# Mutating a minibinder against a bacterial azoreductase

The target was the FMN-dependent NADPH-azoreductase of Staphylococcus saprophyticus subsp. saprophyticus.

Target sequence: MKGLIIVGSAKVGSHTTALSQYLKGHFEEHDFDVEIFDLAEQPIHQLDVSGASNLSESYKNNLQTLKTKAREADFFVLGSPNYHGSYSGILKNALDHLTMDDFKMKPVGLIGNSGGIVSSEPLSHLRLIVRSLLGIAVPTQIATHDTDFKKLDDGTYYLANEEFQLRARLFVDQIISFVKNSPYEHLK

Starting binder sequence: SEEDRELVERALSFLSAAAESLTFEQFMAAQKHLFEVVERAIEETGGDFDDEDIDRWADEVVEAHQ

The predicted pose of the binder on its target:
């Protein structure tokens, strides 16, 4: 079973990345092969519907990797910081390169992080995008705040808030349960 | 049929967007419930329903499981 976590932070080593790493560790304890595609580290070029863009080799490779892993994934996690009360433009641009064939009937977990007032609005907005991609956004979601993390000496973060550690475990368990006990197995 | 599968898939996708307030257990039950509603509608109408019907059924199913 393969999973793809797409992190839409504009910053390398973000809080959303740290949460994603915590989730990845718990998925791997259950023998799931989960990868993190961090859009700050592997940027995706602006969608150009004309197809005339002259892309660097790096951009071509990033997009090819994203498309391949999305097609192979049995489930997704979409993560975004709170930018202007919504998901990031970086995340939306990456999703605009993907298709319904990538997401159709696959479970999607939603995670978010805020430096200001914590709000679930970015995740509610993402649910409509997942619907349009024919994905199945699960109701369990995680909305963290910067203060839920602590900084390590190397400048990276870890999820320190024990309540959110418990919620992260429940989030993983529910996605695994959905993937293993899909109510639409006969539709596939 | 292939057309029936597409109608069910669209309905279940609509449910997930409407079901943010449900617990996971309620959501799993709501999915089975909506699947049955849509299958009956296909049998009764031959698939003669639209997205407004699907939205209404999804909302009713969510309310029934809250």
């Amino acid at each position: 079973m393969k999973g793809l976590i797409i992190v839409g932070s504009a910053k390398v080593g973000s809080h959303t990345t740290a949460l994603s790493q915590y989730l990845k560790g718990h998925f791997e304890e259950h023998d799931f092969d989960v990868e993190i595609f961090d859009l700050a580290e592997q940027p995706i070029h602006q969608l150009d519907v004309s197809g005339a863009s002259n892309l660097s080799e790096s951009y071509k490779n990033n997009l090819q990797t994203l498309k391949t892993k999305a097609r192979e994934a049995d489930f997704f996690v979409l993560g975004s910081p709170n930018y202007h009360g919504s998901y990031s433009g970086i995340l939306k641009n990456a999703l605009d390169h993907l298709t319904m064939d990538d997401f159709k009937m696959k479970p999607v977990g939603l995670i978010g992080n805020s430096g200001g007032i914590v709000s679930s609005e970015p995740l509610s907005h993402l649910r409509l995008i997942v619907r349009s991609l024919l994905g199945i956004a699960v109701p369990t979601q995680i909305a963290t705040h910067d203060t839920d993390f602590k900084k390590l000496d190397d400048g990276t973060y870890y999820l320190a808030n024990e309540e959110f550690q418990l919620r992260a475990r429940l989030f993983v368990d529910q996605i695994i349960s959905f993937v293993k006990n899909s109510p639409y197995e006969h539709l596939k | 049929s292939e057309e029936d599968r597409e109608l069910v898939e669209r309905a279940l996708s609509f449910l997930s967007a409407a079901a943010e307030s449900l617990t996971f257990e309620q959501f799993m039950a709501a999915q089975k419930h909506l699947f049955e509603v849509v299958e009956r509608a296909i049998e009764e109408t031959g698939g003669d329903f639209d997205d407004e019907d699907i939205d209404r059924w999804a909302d009713e199913v969510v309310e029934a499981h809250q």

None of these binders was made or assayed, so every structure and binding outcome here is a computed prediction.

1. E9D+T23S was predicted to bind far more weakly than the starting sequence. In the binder's first helix, Glu9 had rested against target Lys104 and Met105, while Thr23, in the following loop, only grazed target Pro139. Both mutations kept the chemical character of the side chain but removed a carbon, so lost reach at position 9 was one possible cause. The variant could not be placed reliably on the target, however, and neither mutation could be singled out. The starting design remained the parent sequence, the one on which further mutations were made.

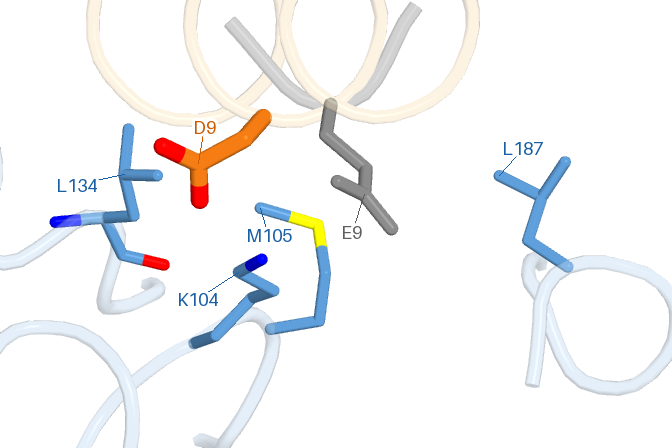
E9D, with the variant laid onto the parent's pose: the old side chain is gray, the new one orange, and target Lys104, Met105, Leu134 and Leu187 blue. These views use one predicted model apiece and draw its polar contacts as dashes; a bond that most other predictions lack is treated as absent in the text.

2. S13D+L22V was a poorer predicted binder than the parent sequence and was dropped. Binder Ser13, in helix 1, had hydrogen-bonded to the backbone of target Arg131 and touched Leu134, and the binder's loop residue Leu22 had brushed target Pro139. The variant had no dependable bound structure. A carboxylate may have been hard to accommodate beside backbone and a leucine, though the branched valine could also have disturbed the loop.

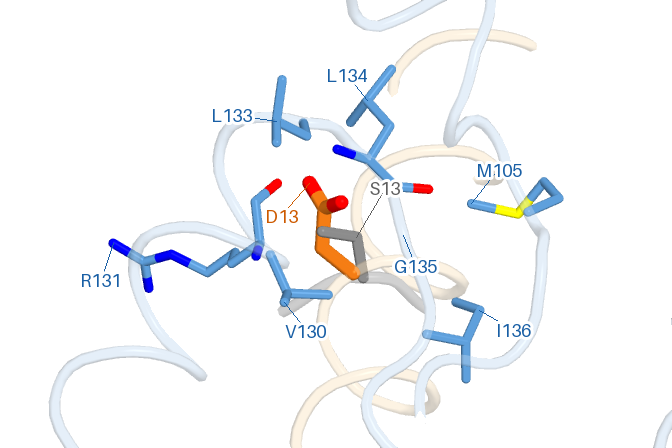
S13D laid onto the parent's pose, near target Arg131, Leu134, Gly135 and Ile136.

3. E9Y scored about level with the parent sequence. The binder's new tyrosine kept the glutamate's contacts with target Lys104 and Met105 and also reached Leu187, while binder Ser13 settled against target Arg131. A negative charge at position 9 therefore seemed dispensable, even beside a lysine. The added contacts brought no clear gain, and the mutation was not kept.

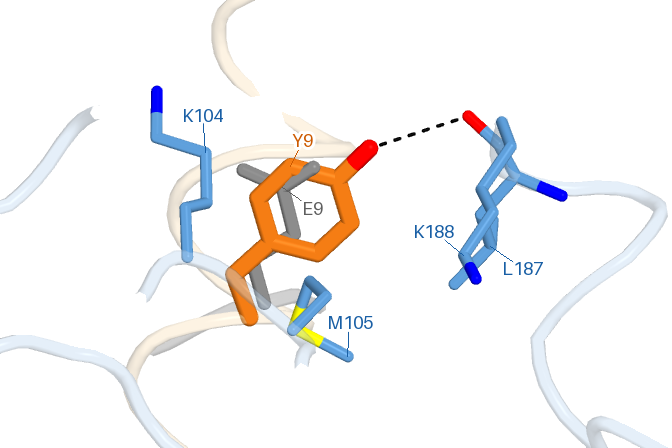
E9Y beside target Lys104, Met105, Leu187 and Lys188.

4. E9Y+F27V was computed to be unfavorable, leaving the parent sequence unchanged. Since E9Y alone had been neutral, suspicion fell on F27V. Phe27, in the binder's second helix, had lain against target Ile136 and Pro139. Valine is also hydrophobic but probably could not span that surface as the ring did, although the variant's placement was too uncertain to confirm this.

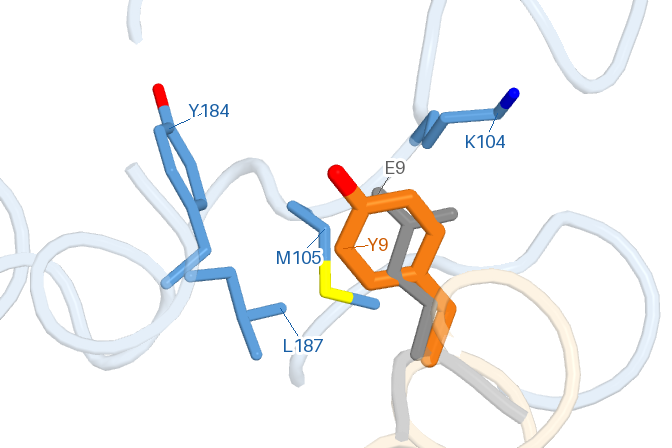
E9Y in the double mutant, with target Lys104, Met105, Tyr184 and Leu187.

5. V8I was predicted to bind more tightly and became the parent sequence. This position in binder helix 1 touched target Leu187 both before and after, and binder Ser13 gained a contact with target Arg131. Isoleucine's extra carbon may have improved the hydrophobic fit against the leucine. It also suits a helix somewhat better than valine does.

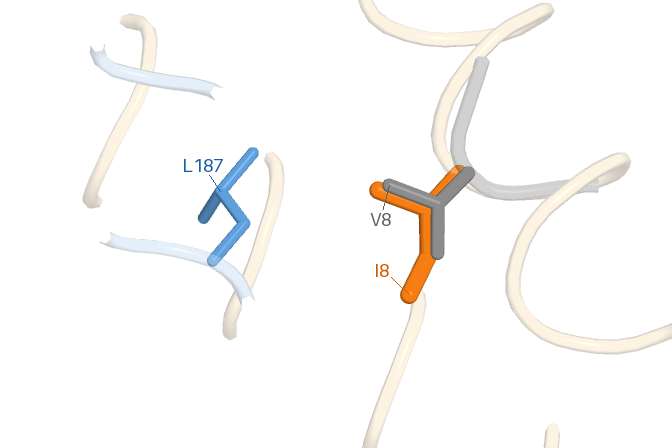
V8I next to target Leu187.

6. S13A+Q31F scored above the parent sequence, and both mutations were carried forward. Binder Ala13 sat against target Arg131 and Leu134, as the serine had. The bigger change in contacts came in binder helix 2, where Gln31 had touched only target Pro183 in the current parent and Phe31 now met Ile136, Phe178, Pro183 and Tyr184. Target Phe178 also traded binder Phe24 for Phe27, and binder Lys32 reached target Leu187. An aromatic ring plausibly suited this nonpolar patch better than an amide, but alanine favors helices and may have shared the credit.

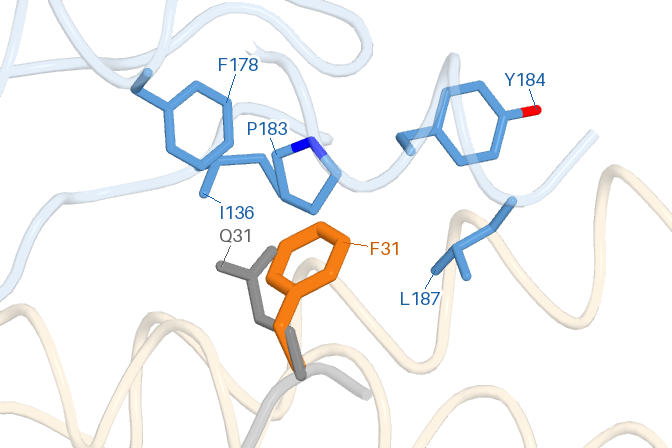
Q31F among target Ile136, Phe178, Pro183, Tyr184 and Leu187.

7. S16H+F35W gave a much poorer predicted binder and was discarded. In binder helix 1, Ser16 had nestled against target Ile136 and Ala137 and hydrogen-bonded to the Ala137 backbone. In helix 2, Phe35 had leaned on target Leu187. No trustworthy complex emerged with the larger residues. Histidine may have been too bulky so close to the target's main chain, though the tryptophan's effect could not be separated.

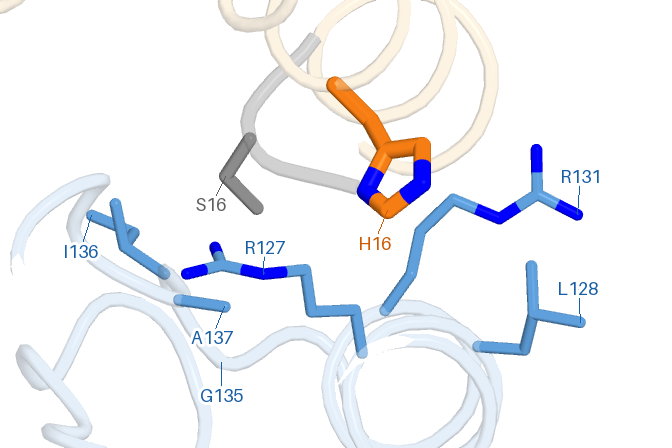
S16H with target Arg127, Arg131, Ile136 and Ala137.

8. E9V+A19M scored far below the parent sequence, which was retained. Binder Glu9 had by now added a hydrogen bond to target Tyr184 alongside its contacts with Lys104 and Met105, and Ala19, in the binder loop, lay just within reach of target Pro139. Valine could not supply that bond, and methionine might have crowded the loop. Both ideas remained guesses, because the variant's binding mode was unresolved.

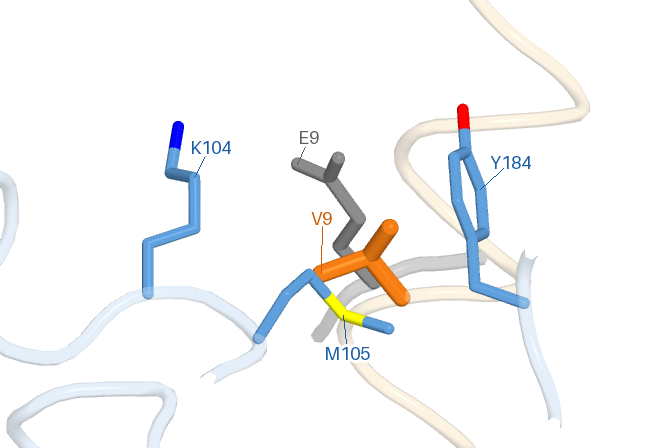
E9V beside target Lys104, Met105 and Tyr184.

9. With F14I+F27Q, the design was predicted to bind far more weakly, and neither mutation was kept. Phe14 of binder helix 1 had lain against target Arg131, and binder Phe27 had covered target Ile136, Pro139 and Phe178. The variant could not be positioned with confidence. A polar amide was probably a bad match for that hydrophobic surface, in line with the cost of replacing Phe27 in step 4, but losing the ring beside the arginine may also have mattered.

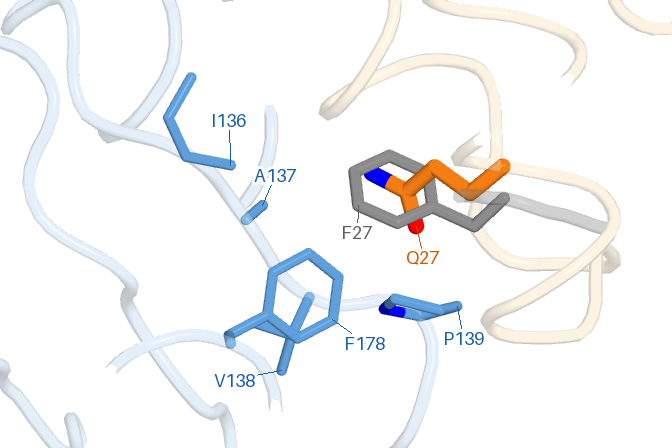
F27Q facing target Ile136, Pro139 and Phe178.

10. A13R+A19K was computed to be strongly unfavorable and was set aside. Binder Ala13 had been tucked against target Arg131 and Leu134, with binder Ala19 at the edge of target Pro139. There was no reliable structure to inspect, but long, positive side chains could have brought both crowding and repulsion near target Arg127 and Arg131. Either charge at position 13 had now appeared in a poorer variant, each time with a second mutation.

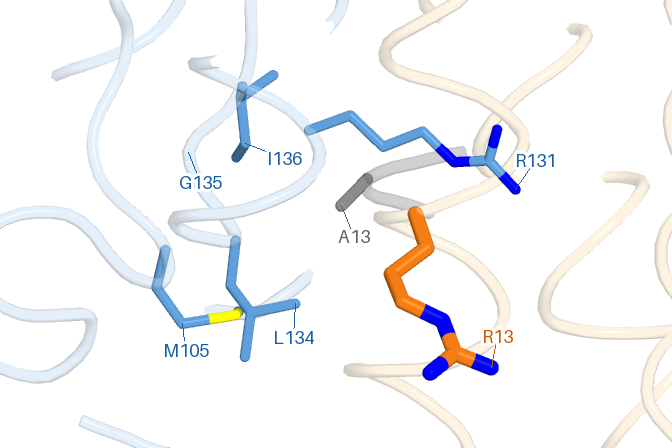
A13R near target Met105, Arg131, Leu134 and Ile136.

11. S16A left predicted binding essentially unchanged. Binder Ala16 still touched target Ile136 and Ala137 but lacked the hydrogen bond to the Ala137 backbone, and binder Lys32 lost contact with target Leu187. The hydroxyl apparently offered little net benefit, perhaps because an interface hydrogen bond must repay the cost of shedding water. Taken with step 7, this suggested that small size mattered more here. The parent sequence kept its serine.

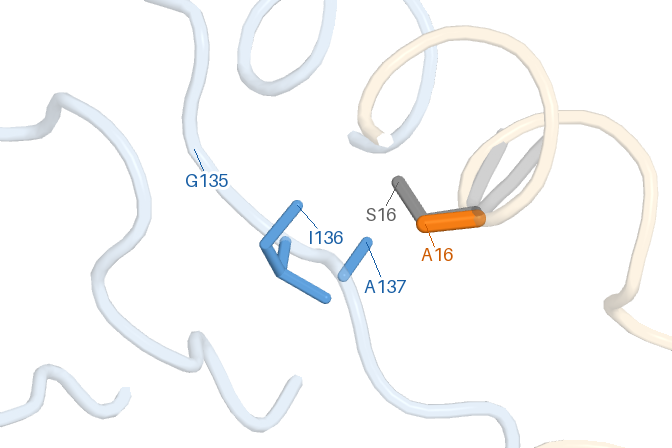
S16A against target Gly135, Ile136 and Ala137.

12. S21G+F31W was a better predicted binder and took over as the parent sequence. In the binder loop, Ser21 had made no lasting contact, whereas Gly21 formed a main-chain hydrogen bond with the backbone of target Pro139, possibly helped by glycine's freedom to bend. Binder Trp31 gave up the phenylalanine's contacts with target Ile136, Phe178 and Tyr184, but lay against Pro183 and Leu187 and hydrogen-bonded to the Pro183 backbone, as an indole NH can and a phenyl ring cannot. Binder Leu12 gained target Met105, Ile136 and Pro183, while binder Glu9 and Glu20 let go of target Lys104 and Ser124, respectively. Either mutation, or both, could have driven the gain.

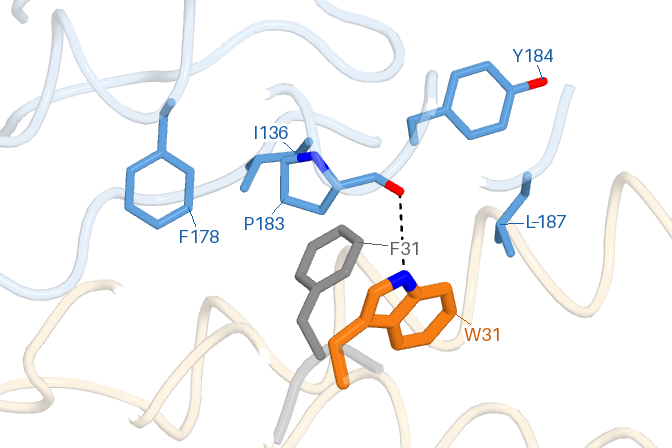
F31W with target Ile136, Phe178, Pro183, Tyr184 and Leu187.

13. S16Q+A17E scored far below the new parent sequence and was rejected. Binder Ser16 had fitted against target Ile136 and Ala137, and its helix neighbor Ala17 against target Arg127 and Arg131. A glutamate might seem a natural partner for those arginines, yet the variant found no convincing bound arrangement. One likely reading was that this face of the helix lay too close to the target for one or both longer side chains.

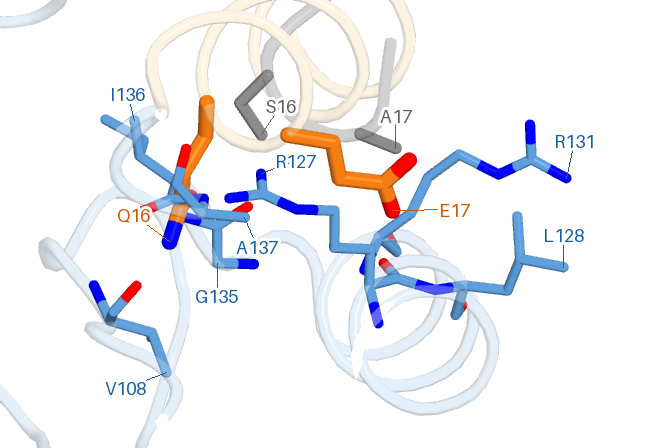
S16Q+A17E laid onto the parent's pose, near target Arg127, Arg131, Ile136 and Ala137.

14. L22R+F35L was predicted to bind more weakly, so the parent sequence stood. In the binder loop, Arg22 preserved the backbone hydrogen bond to target Gln174 but lost the leucine's contact with Pro139. Binder Leu35 still touched target Leu187, with a smaller side chain than before. Reduced hydrophobic contact at either site may have outweighed the gains of binder Glu20, which picked up a hydrogen bond to target Ser124 and a salt bridge with Arg127.

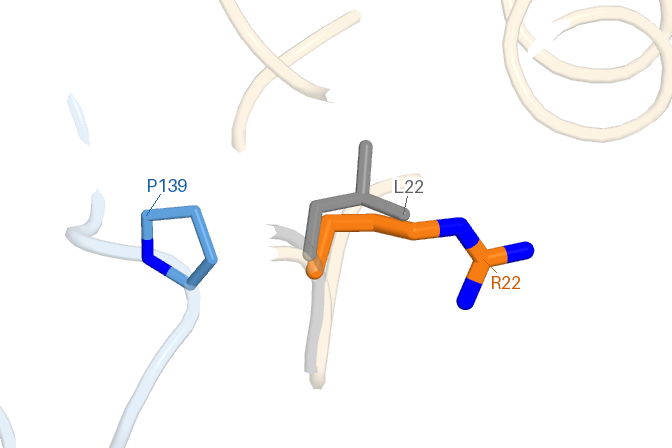
L22R beside target Pro139.

15. E20G+F35Y was a far poorer predicted binder and was not adopted. The binder's loop residue Glu20 had lain along target Arg127 and Gln141, hydrogen-bonding to the latter, whereas Gly20 only skimmed Arg127 and Pro139. Binder Tyr35 kept the contact with target Leu187. Elsewhere, binder Leu12 lost target Ile136, Pro183 and Tyr184, while binder Phe24 and Met28 gained target Gln174 and Phe178, respectively. Removing the glutamate may have loosened the loop and shifted the helices, but a cost from the tyrosine was not excluded.

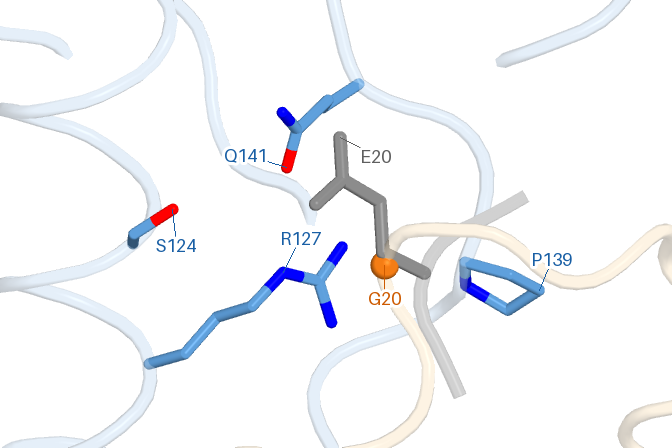
E20G with target Ser124, Arg127, Pro139 and Gln141.

The best design came from step 12. It carried V8I+S13A+S21G+Q31W relative to the start, was predicted to bind far more tightly, and had a confidently modelled interface.

Final binder sequence: SEEDRELIERALAFLSAAAEGLTFEQFMAAWKHLFEVVERAIEETGGDFDDEDIDRWADEVVEAHQ

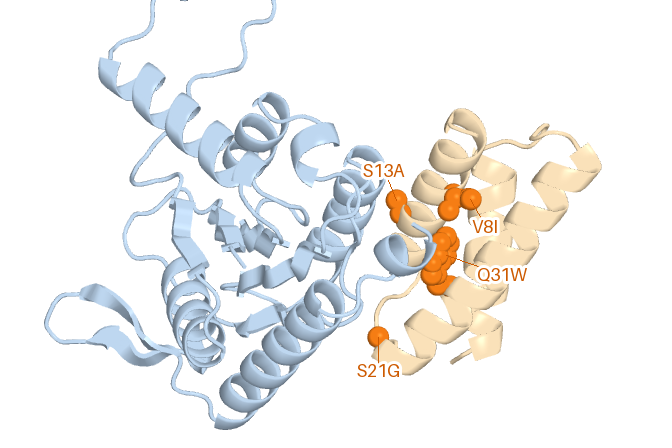
The whole final complex, with the target pale blue, the binder pale orange and the side chains that differ from the start as orange spheres.

For this target, the predictions favored a binder with small side chains where helix 1 approached target Arg127, Arg131 and Ala137: alanine at 13 and 17, and serine or alanine at 16. They favored larger hydrophobic residues nearby, with isoleucine at 8, binder Leu12 against target Met105 and Ile136, binder Leu22 and Phe27 around target Pro139, and binder Trp31 and Phe35 over the target's Pro183 to Leu187 stretch. In the binder loop, the preferred design used Gly21 to meet the target backbone and Glu20 to reach target Gln141. Binder Phe14 and Asp55 accompanied target Arg131, the aspartate through a salt bridge that no mutation probed.

The predictions argued against bulky or charged residues at binder positions 13, 16 and 17, against losing the ring at 27, and against stripping the side chain from 20. Position 9 accepted glutamate or tyrosine, while variants with the shorter aspartate or valine fared badly. Most of these lessons came from paired mutations, which made them less certain than those from single changes.